Q: The target is a DVUA0089 family protein from Aquabacterium sp.: MTRTTFSDWMGAATMAAVLALGSQQADAAPVNYQGSFTQDDQHFVLDIHLDALSTLSAKTLSWAQGGFAPVLSLFGAGGLLQQAVGSSNHCGAGSGAADPATGFCWDAMFGGQFAAGDYTLVLTQDGNLPIGSAPADGFQQDGQPGYTGAWYLGDASRSFINVDGSQRSGFWSLQFERQAVDLHNVPEPAGWALSGLALLAALAASRRRNRWPAGRA

The starting nanobody, numbered sequentially, is: DVQLVESGGGLVQAGGSLGLSCAASGTISSINFMGWYRQAPGKQREMVATSLSDGRTFYADSAKGRFTISRDNAKNTVYLQMNSLKPEDTAVYYCNYIEYTENGFERPYWGQGTQVTVSS

Folding the sequences together gives this model.
Amino acid sequence: MTRTTFSDWMGAATMAAVLALGSQQADAAPVNYQGSFTQDDQHFVLDIHLDALSTLSAKTLSWAQGGFAPVLSLFGAGGLLQQAVGSSNHCGAGSGAADPATGFCWDAMFGGQFAAGDYTLVLTQDGNLPIGSAPADGFQQDGQPGYTGAWYLGDASRSFINVDGSQRSGFWSLQFERQAVDLHNVPEPAGWALSGLALLAALAASRRRNRWPAGRA
Amino acid sequence: DVQLVESGGGLVQAGGSLGLSCAASGTISSINFMGWYRQAPGKQREMVATSLSDGRTFYADSAKGRFTISRDNAKNTVYLQMNSLKPEDTAVYYCNYIEYTENGFERPYWGQGTQVTVSS
Repeated sequence: MTRTTFSDWMGAATMAAVLALGSQQADAAPVNYQGSFTQDDQHFVLDIHLDALSTLSAKTLSWAQGGFAPVLSLFGAGGLLQQAVGSSNHCGAGSGAADPATGFCWDAMFGGQFAAGDYTLVLTQDGNLPIGSAPADGFQQDGQPGYTGAWYLGDASRSFINVDGSQRSGFWSLQFERQAVDLHNVPEPAGWALSGLALLAALAASRRRNRWPAGRA
Repeated sequence: DVQLVESGGGLVQAGGSLGLSCAASGTISSINFMGWYRQAPGKQREMVATSLSDGRTFYADSAKGRFTISRDNAKNTVYLQMNSLKPEDTAVYYCNYIEYTENGFERPYWGQGTQVTVSS
């Protein structure tokens, strides 16, 4: 009634579970970043390396927490590749719910497919836009720590004034996600590697039992 | 560039009404913010009302229920109807224009201002 198949199943499941865990190491899980600016013209910089053609998704999650309206700027070898702003043009496209007080979506989001390579994502406050094609070229309001105060209140000692007149905080929060694109019908290297590892393990086990000569391939 | 021409300021008794107008000319984007800010003597400039070109509007708490912003997109003109005016509404009223693009907000343009004086 109790059969040895349960023991065999547990042994096989252990080997399969180890291999399944190895094959499930995708980098699709989101990563969250957050911080607080103390003045209008600060930057948050995220360096990104892609090993292959990948889908990127970036969105801010900080407006509902009292944060400023952000801009996301993505740079690569070809210069400024994509820019997204917190505003009404992102409502209903996965940017979250509209602000009930104004009807706007102030958090920023972008997504798309990007070739293998190195990228730089820069988060700034809206109004501090890239000057040129590289992060080192700077942003238009750099050196103006109270540009929103100057713009909306006539008082450069103030910061984080939104275009709707509201006082915000320097809080920012960014969710970043990447996933390599499946190139269809490309054989999985893990499949061949797993077969090779199983064969090598079997050969190693038989050698230990049979004491095969080292020079006998 | 954008040029703004404000009109309609003046002197009015408390409880009265006044209408302001601001026309924008030059290179006008199809998506923009036009609105009214005010600055009383010795105070910071503050938002009063703002209109997005798609018809959405924002009001300061001090303006809600008393002021109405409207716009005519064909004329690139924004209007502020001010009712139930109080002495604390006395200020220079400034029109602004903020270009909104897929790249974010641009630096705002400002009119020269129009004086509104509410006597008690």

A: Every structure and binding outcome discussed here is computed, not measured.

Q: What does I31Y in the binder's CDR1 do?

A: Predicted affinity rises, and this design becomes the reference. Neither isoleucine nor tyrosine keeps a consistent hold on the target, so the contacts leave the gain unexplained.

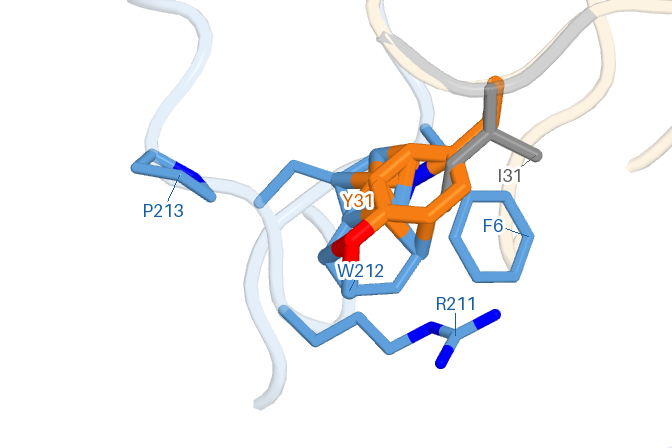
I31Y with target F6, R211, W212 and P213, showing the old side chain in gray, the new in orange and target residues in blue. Here and below, any dashes link polar atoms that lie close in one sampled model; the discussion ignores those that don't recur across predictions.

Q: What about adding L52I, R56P and E106Q?

A: Together they are predicted to improve binding and are carried forward. In CDR2, I52 and P56 rest against target T102, giving up contacts with target F104 and a hydrogen bond to T102's backbone. In CDR3, position 106 remains peripheral, while I98 gains contact with target Y152. No single substitution can be credited.

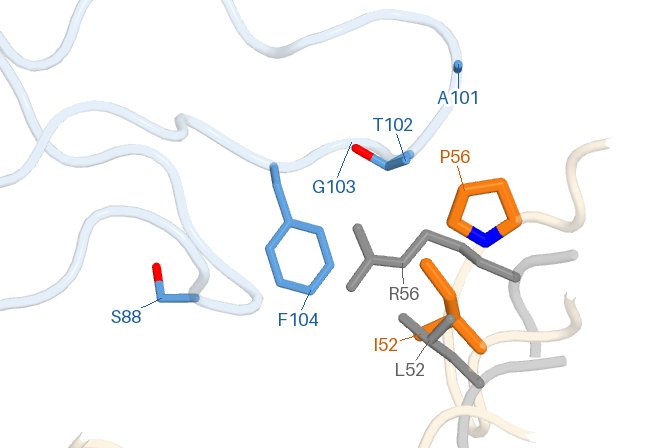
R56P and L52I with target S88 and A101 through F104.

Q: How does P108V in CDR3 fare?

A: Predicted affinity falls sharply. Proline lies against W151 and Y152 on a target helix, whereas valine reaches only W151. Binder F105 also loses contacts, suggesting that proline's rigid ring helps position the loop.

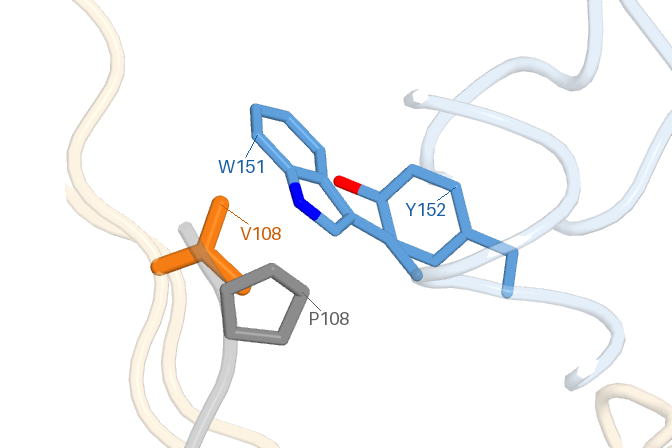
P108V with target W151 and Y152.

Q: And G104F in the same loop?

A: It is predicted to boost binding and joins the reference. Glycine only grazes the target, but phenylalanine settles against target V71, A84, V85 and L129, plausibly burying a hydrophobic patch. Binder Y31 also gains a hydrogen bond to target N89 and contact with the target's own F104.

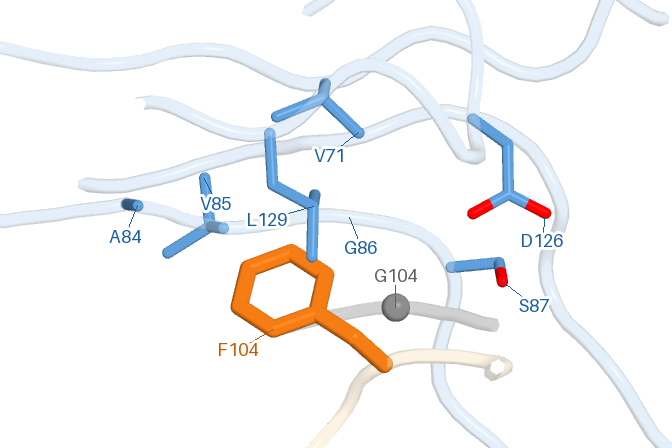
G104F with target residues including V71, A84, V85 and L129.

Q: What happens with I52T, P56N and R107F?

A: Predicted binding is greatly reduced. The smaller, more polar T52 loses its hold on target T102, although N56 hydrogen-bonds to that residue's backbone. F107 keeps arginine's contact with target W151, while binder Y31 loses its bond to target N89. The three effects cannot be separated.

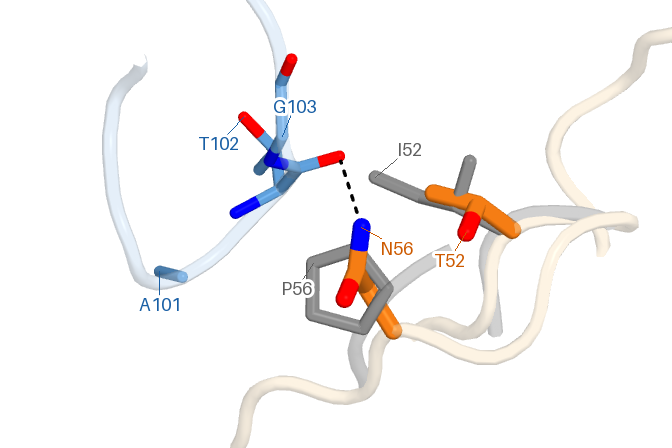
P56N and I52T with target A101, T102 and G103.

Q: What does Y100E in CDR3 do?

A: Predicted affinity is much lower. Tyrosine hydrogen-bonds to the backbone of target S87 and leans on target F104. Glutamate, charged and lacking a ring, merely brushes target S88. The binder shifts, and its F105 loses contact with target F104 and W106.

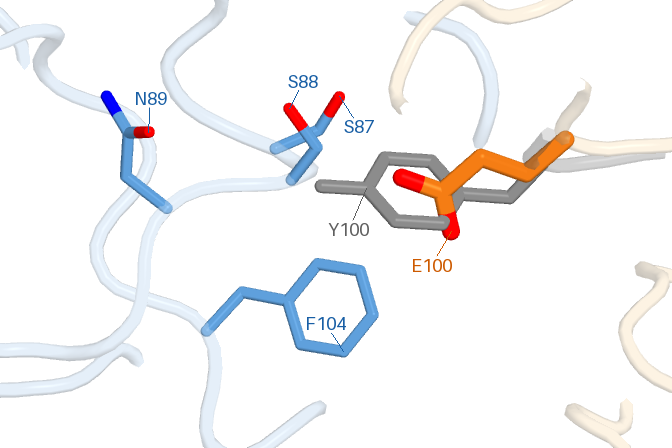
Y100E with target S87, S88, N89 and F104.

Q: How about F33I, P56V and Y100F together?

A: They are predicted to impair binding severely. In the reference, F33 meets target F104 and V163, P56 meets target T102, and Y100 bonds to target S87. The new design cannot be placed reliably, so its contacts offer no explanation.

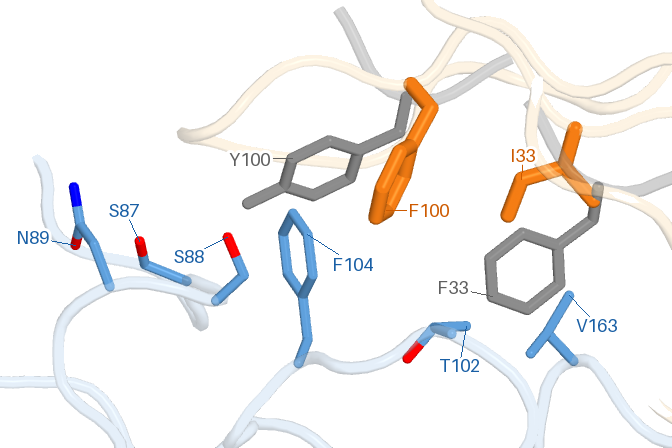
Y100F and F33I with target residues including S87, F104 and V163.

Q: And R107T in CDR3?

A: Predicted binding is essentially unchanged, so the reference keeps arginine. Threonine also lies against target W151, suggesting that this contact needs neither length nor positive charge.

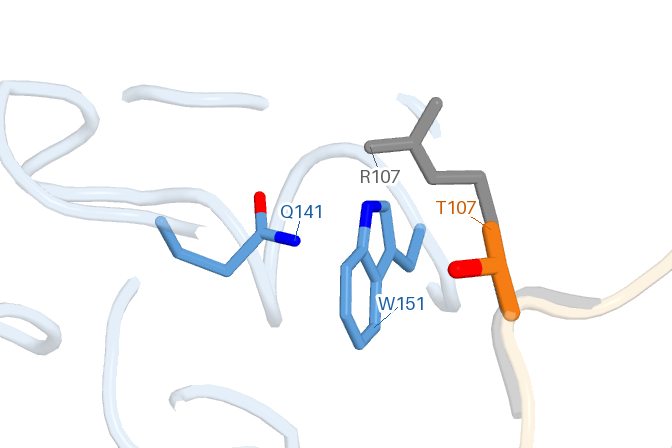
R107T with target Q141 and W151.

Q: What does P108M give?

A: Predicted affinity falls steeply, even though methionine still touches target W151 and Y152. The binder moves, losing Y100's bond to target S87 and binder F104's contact with target V71. Proline's backbone constraint may matter beyond its own contacts.

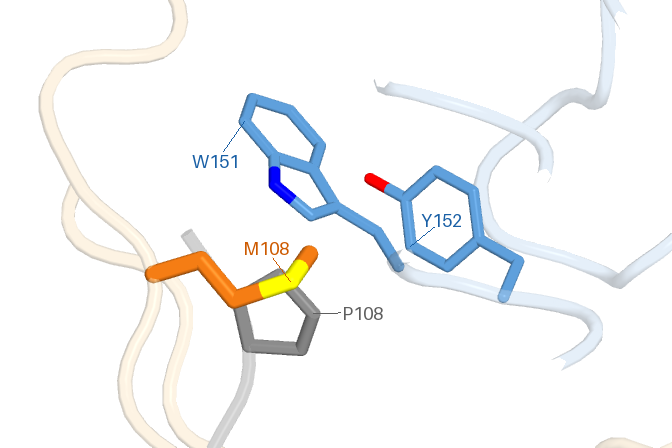
P108M with target W151 and Y152.

Q: What about R107M?

A: Predicted affinity stays about level, and the reference stands. Uncharged methionine takes over arginine's contact with target W151, as threonine does.

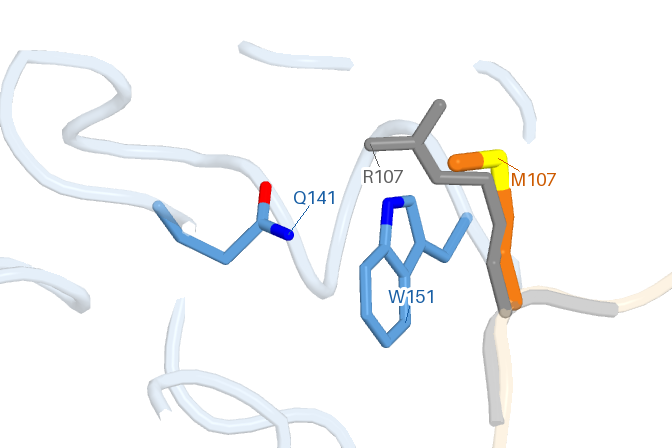
R107M with target Q141 and W151.

Q: How does a design with F104G, F105L and R107T fare?

A: Predicted binding is about the same, and the design is not adopted. Glycine gives up the hydrophobic patch. L105 keeps target W106 and V163 but trades target F104 for D126, bonding to it through the binder's backbone. T107 adds a hydrogen bond to target Q141. The binder shifts, and its framework Y37 and R45 gain bonds to the target backbone, which may offset the losses.

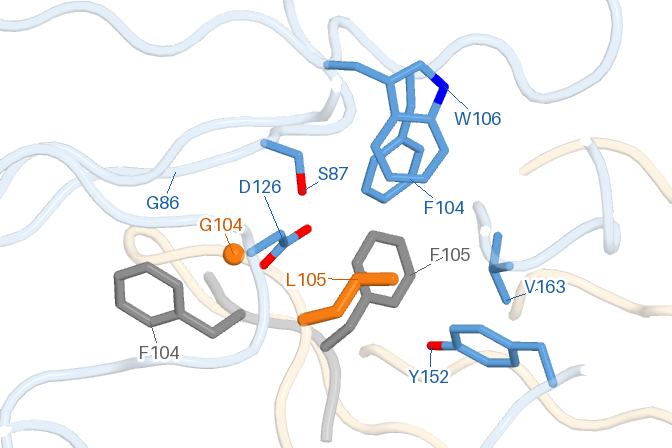
F105L and F104G with target residues including F104, W106, D126 and V163.

Q: And I98A, Y100V and R107Y?

A: This combination is predicted to diminish binding greatly. I98 sits against target Y152 and V163, whereas alanine scarcely reaches V163. V100 retains contact with target F104 but loses the S87 bond, and Y107 stays on target W151. The two shortened side chains are plausible causes, though neither is isolated here.

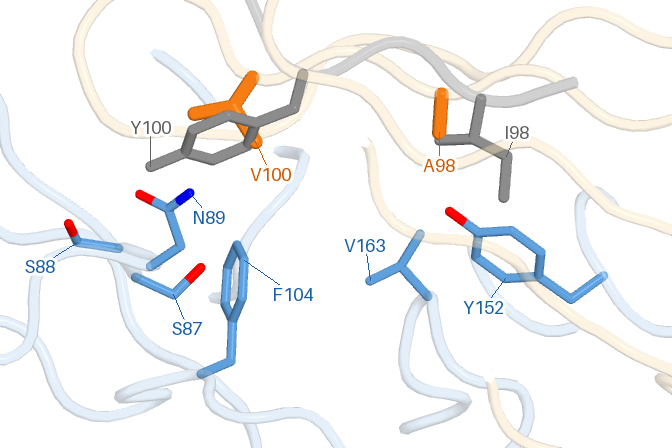
Y100V and I98A with target residues including S87, F104, Y152 and V163.

Q: What does F105L do alone?

A: Predicted affinity is far lower. Leucine again trades target F104 for D126, and the binder loses I98's contact with target V163 and W110's with target Y152. Since leucine is tolerated alongside F104G and R107T, its cost appears to depend on its neighbours.

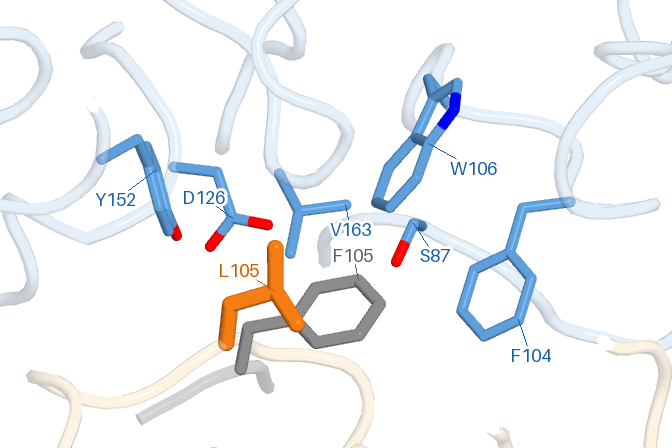
F105L with target residues including F104, W106, D126 and V163.

Q: How about Y31F?

A: Predicted binding hardly changes, and tyrosine stays. Phenylalanine keeps contact with target F104 but lets go of N89, so the hydrogen bond there seems dispensable.

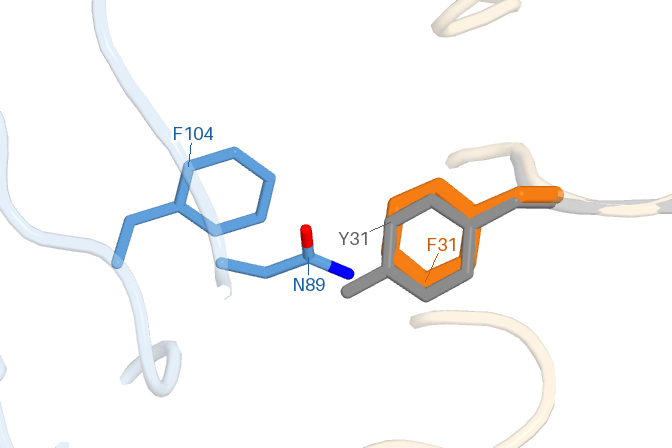
Y31F with target N89 and F104.

Q: And Y100V by itself?

A: It is predicted to impair binding strongly. Valine makes no lasting contact here, losing both target S87 and F104. As with glutamate, the likely shortfall is tyrosine's combination of aromatic surface and a far-reaching hydroxyl.

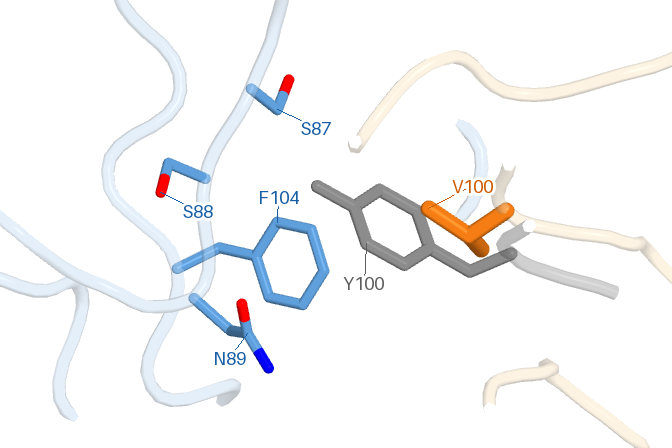
Y100V with target S87, S88, N89 and F104.

Q: What does F105Y do?

A: Predicted affinity falls a long way. Tyrosine keeps target F104, W106 and V163 and adds D126, while binder W110 loses target Y152. The hydroxyl may suit this largely nonpolar site poorly, but the contacts do not clearly explain so large a drop.

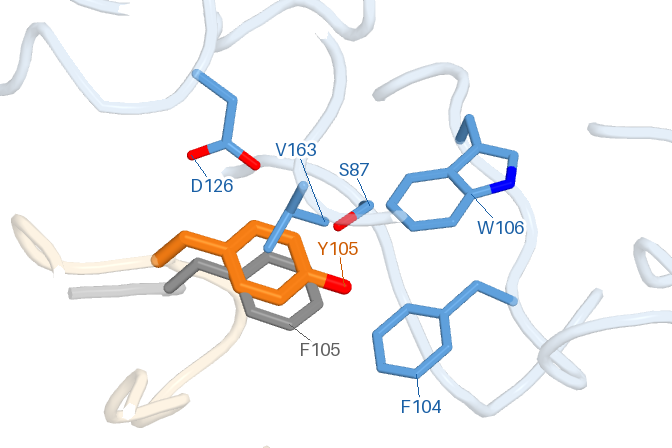
F105Y with target S87, F104, W106, D126 and V163.

Q: What about P108Y?

A: Predicted binding is reduced. The bulky tyrosine keeps target W151, loses Y152, and hydrogen-bonds to target D126 and the backbone of G127. The binder shifts, and its Y31, Q44 and I52 lose contacts, which the new bonds apparently do not make up for.

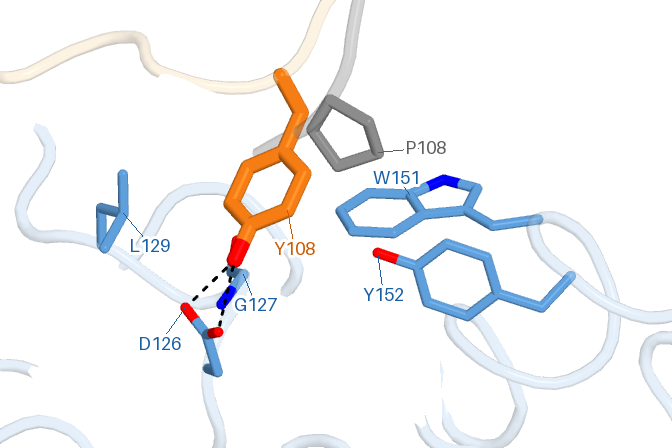
P108Y with target D126, G127, L129, W151 and Y152.

Q: Which design is best overall?

A: The one carrying I31Y, L52I, R56P, G104F and E106Q. Its predicted affinity is far higher than the starting nanobody's, and its interface is modelled with confidence.

Its sequence is: DVQLVESGGGLVQAGGSLGLSCAASGTISSYNFMGWYRQAPGKQREMVATSISDGPTFYADSAKGRFTISRDNAKNTVYLQMNSLKPEDTAVYYCNYIEYTENFFQRPYWGQGTQVTVSS

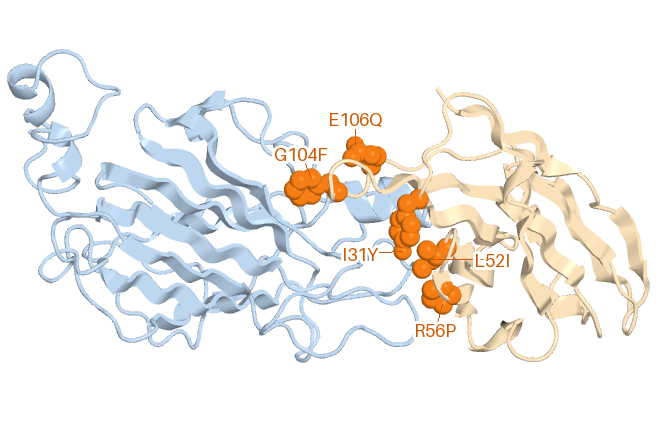
The final complex, with the target in pale blue, the binder in pale orange and the substituted side chains as orange spheres.

Q: What does this target want from a binder?

A: The predictions favor a largely hydrophobic, aromatic CDR3. That means phenylalanine at 104 for the target's V71, A84, V85 and L129 patch, and another at 105 for target F104, W106 and V163. Tyrosine at 100 reaches the backbone of target S87, proline at 108 meets target W151 and Y152, and I98 sits alongside.

Around this core, binder F33 and either tyrosine or phenylalanine at 31 cover target F104, while I52, P56 and F58 gather on target T102. Framework Q44, R45 and W110 engage the target between W151 and R158, though their contributions are untested. Binder position 107 accepts arginine, threonine or methionine.

The predictions argue against replacing P108, putting small or acidic residues at 100, or changing F105 alone to leucine or tyrosine, even where new hydrogen bonds appear.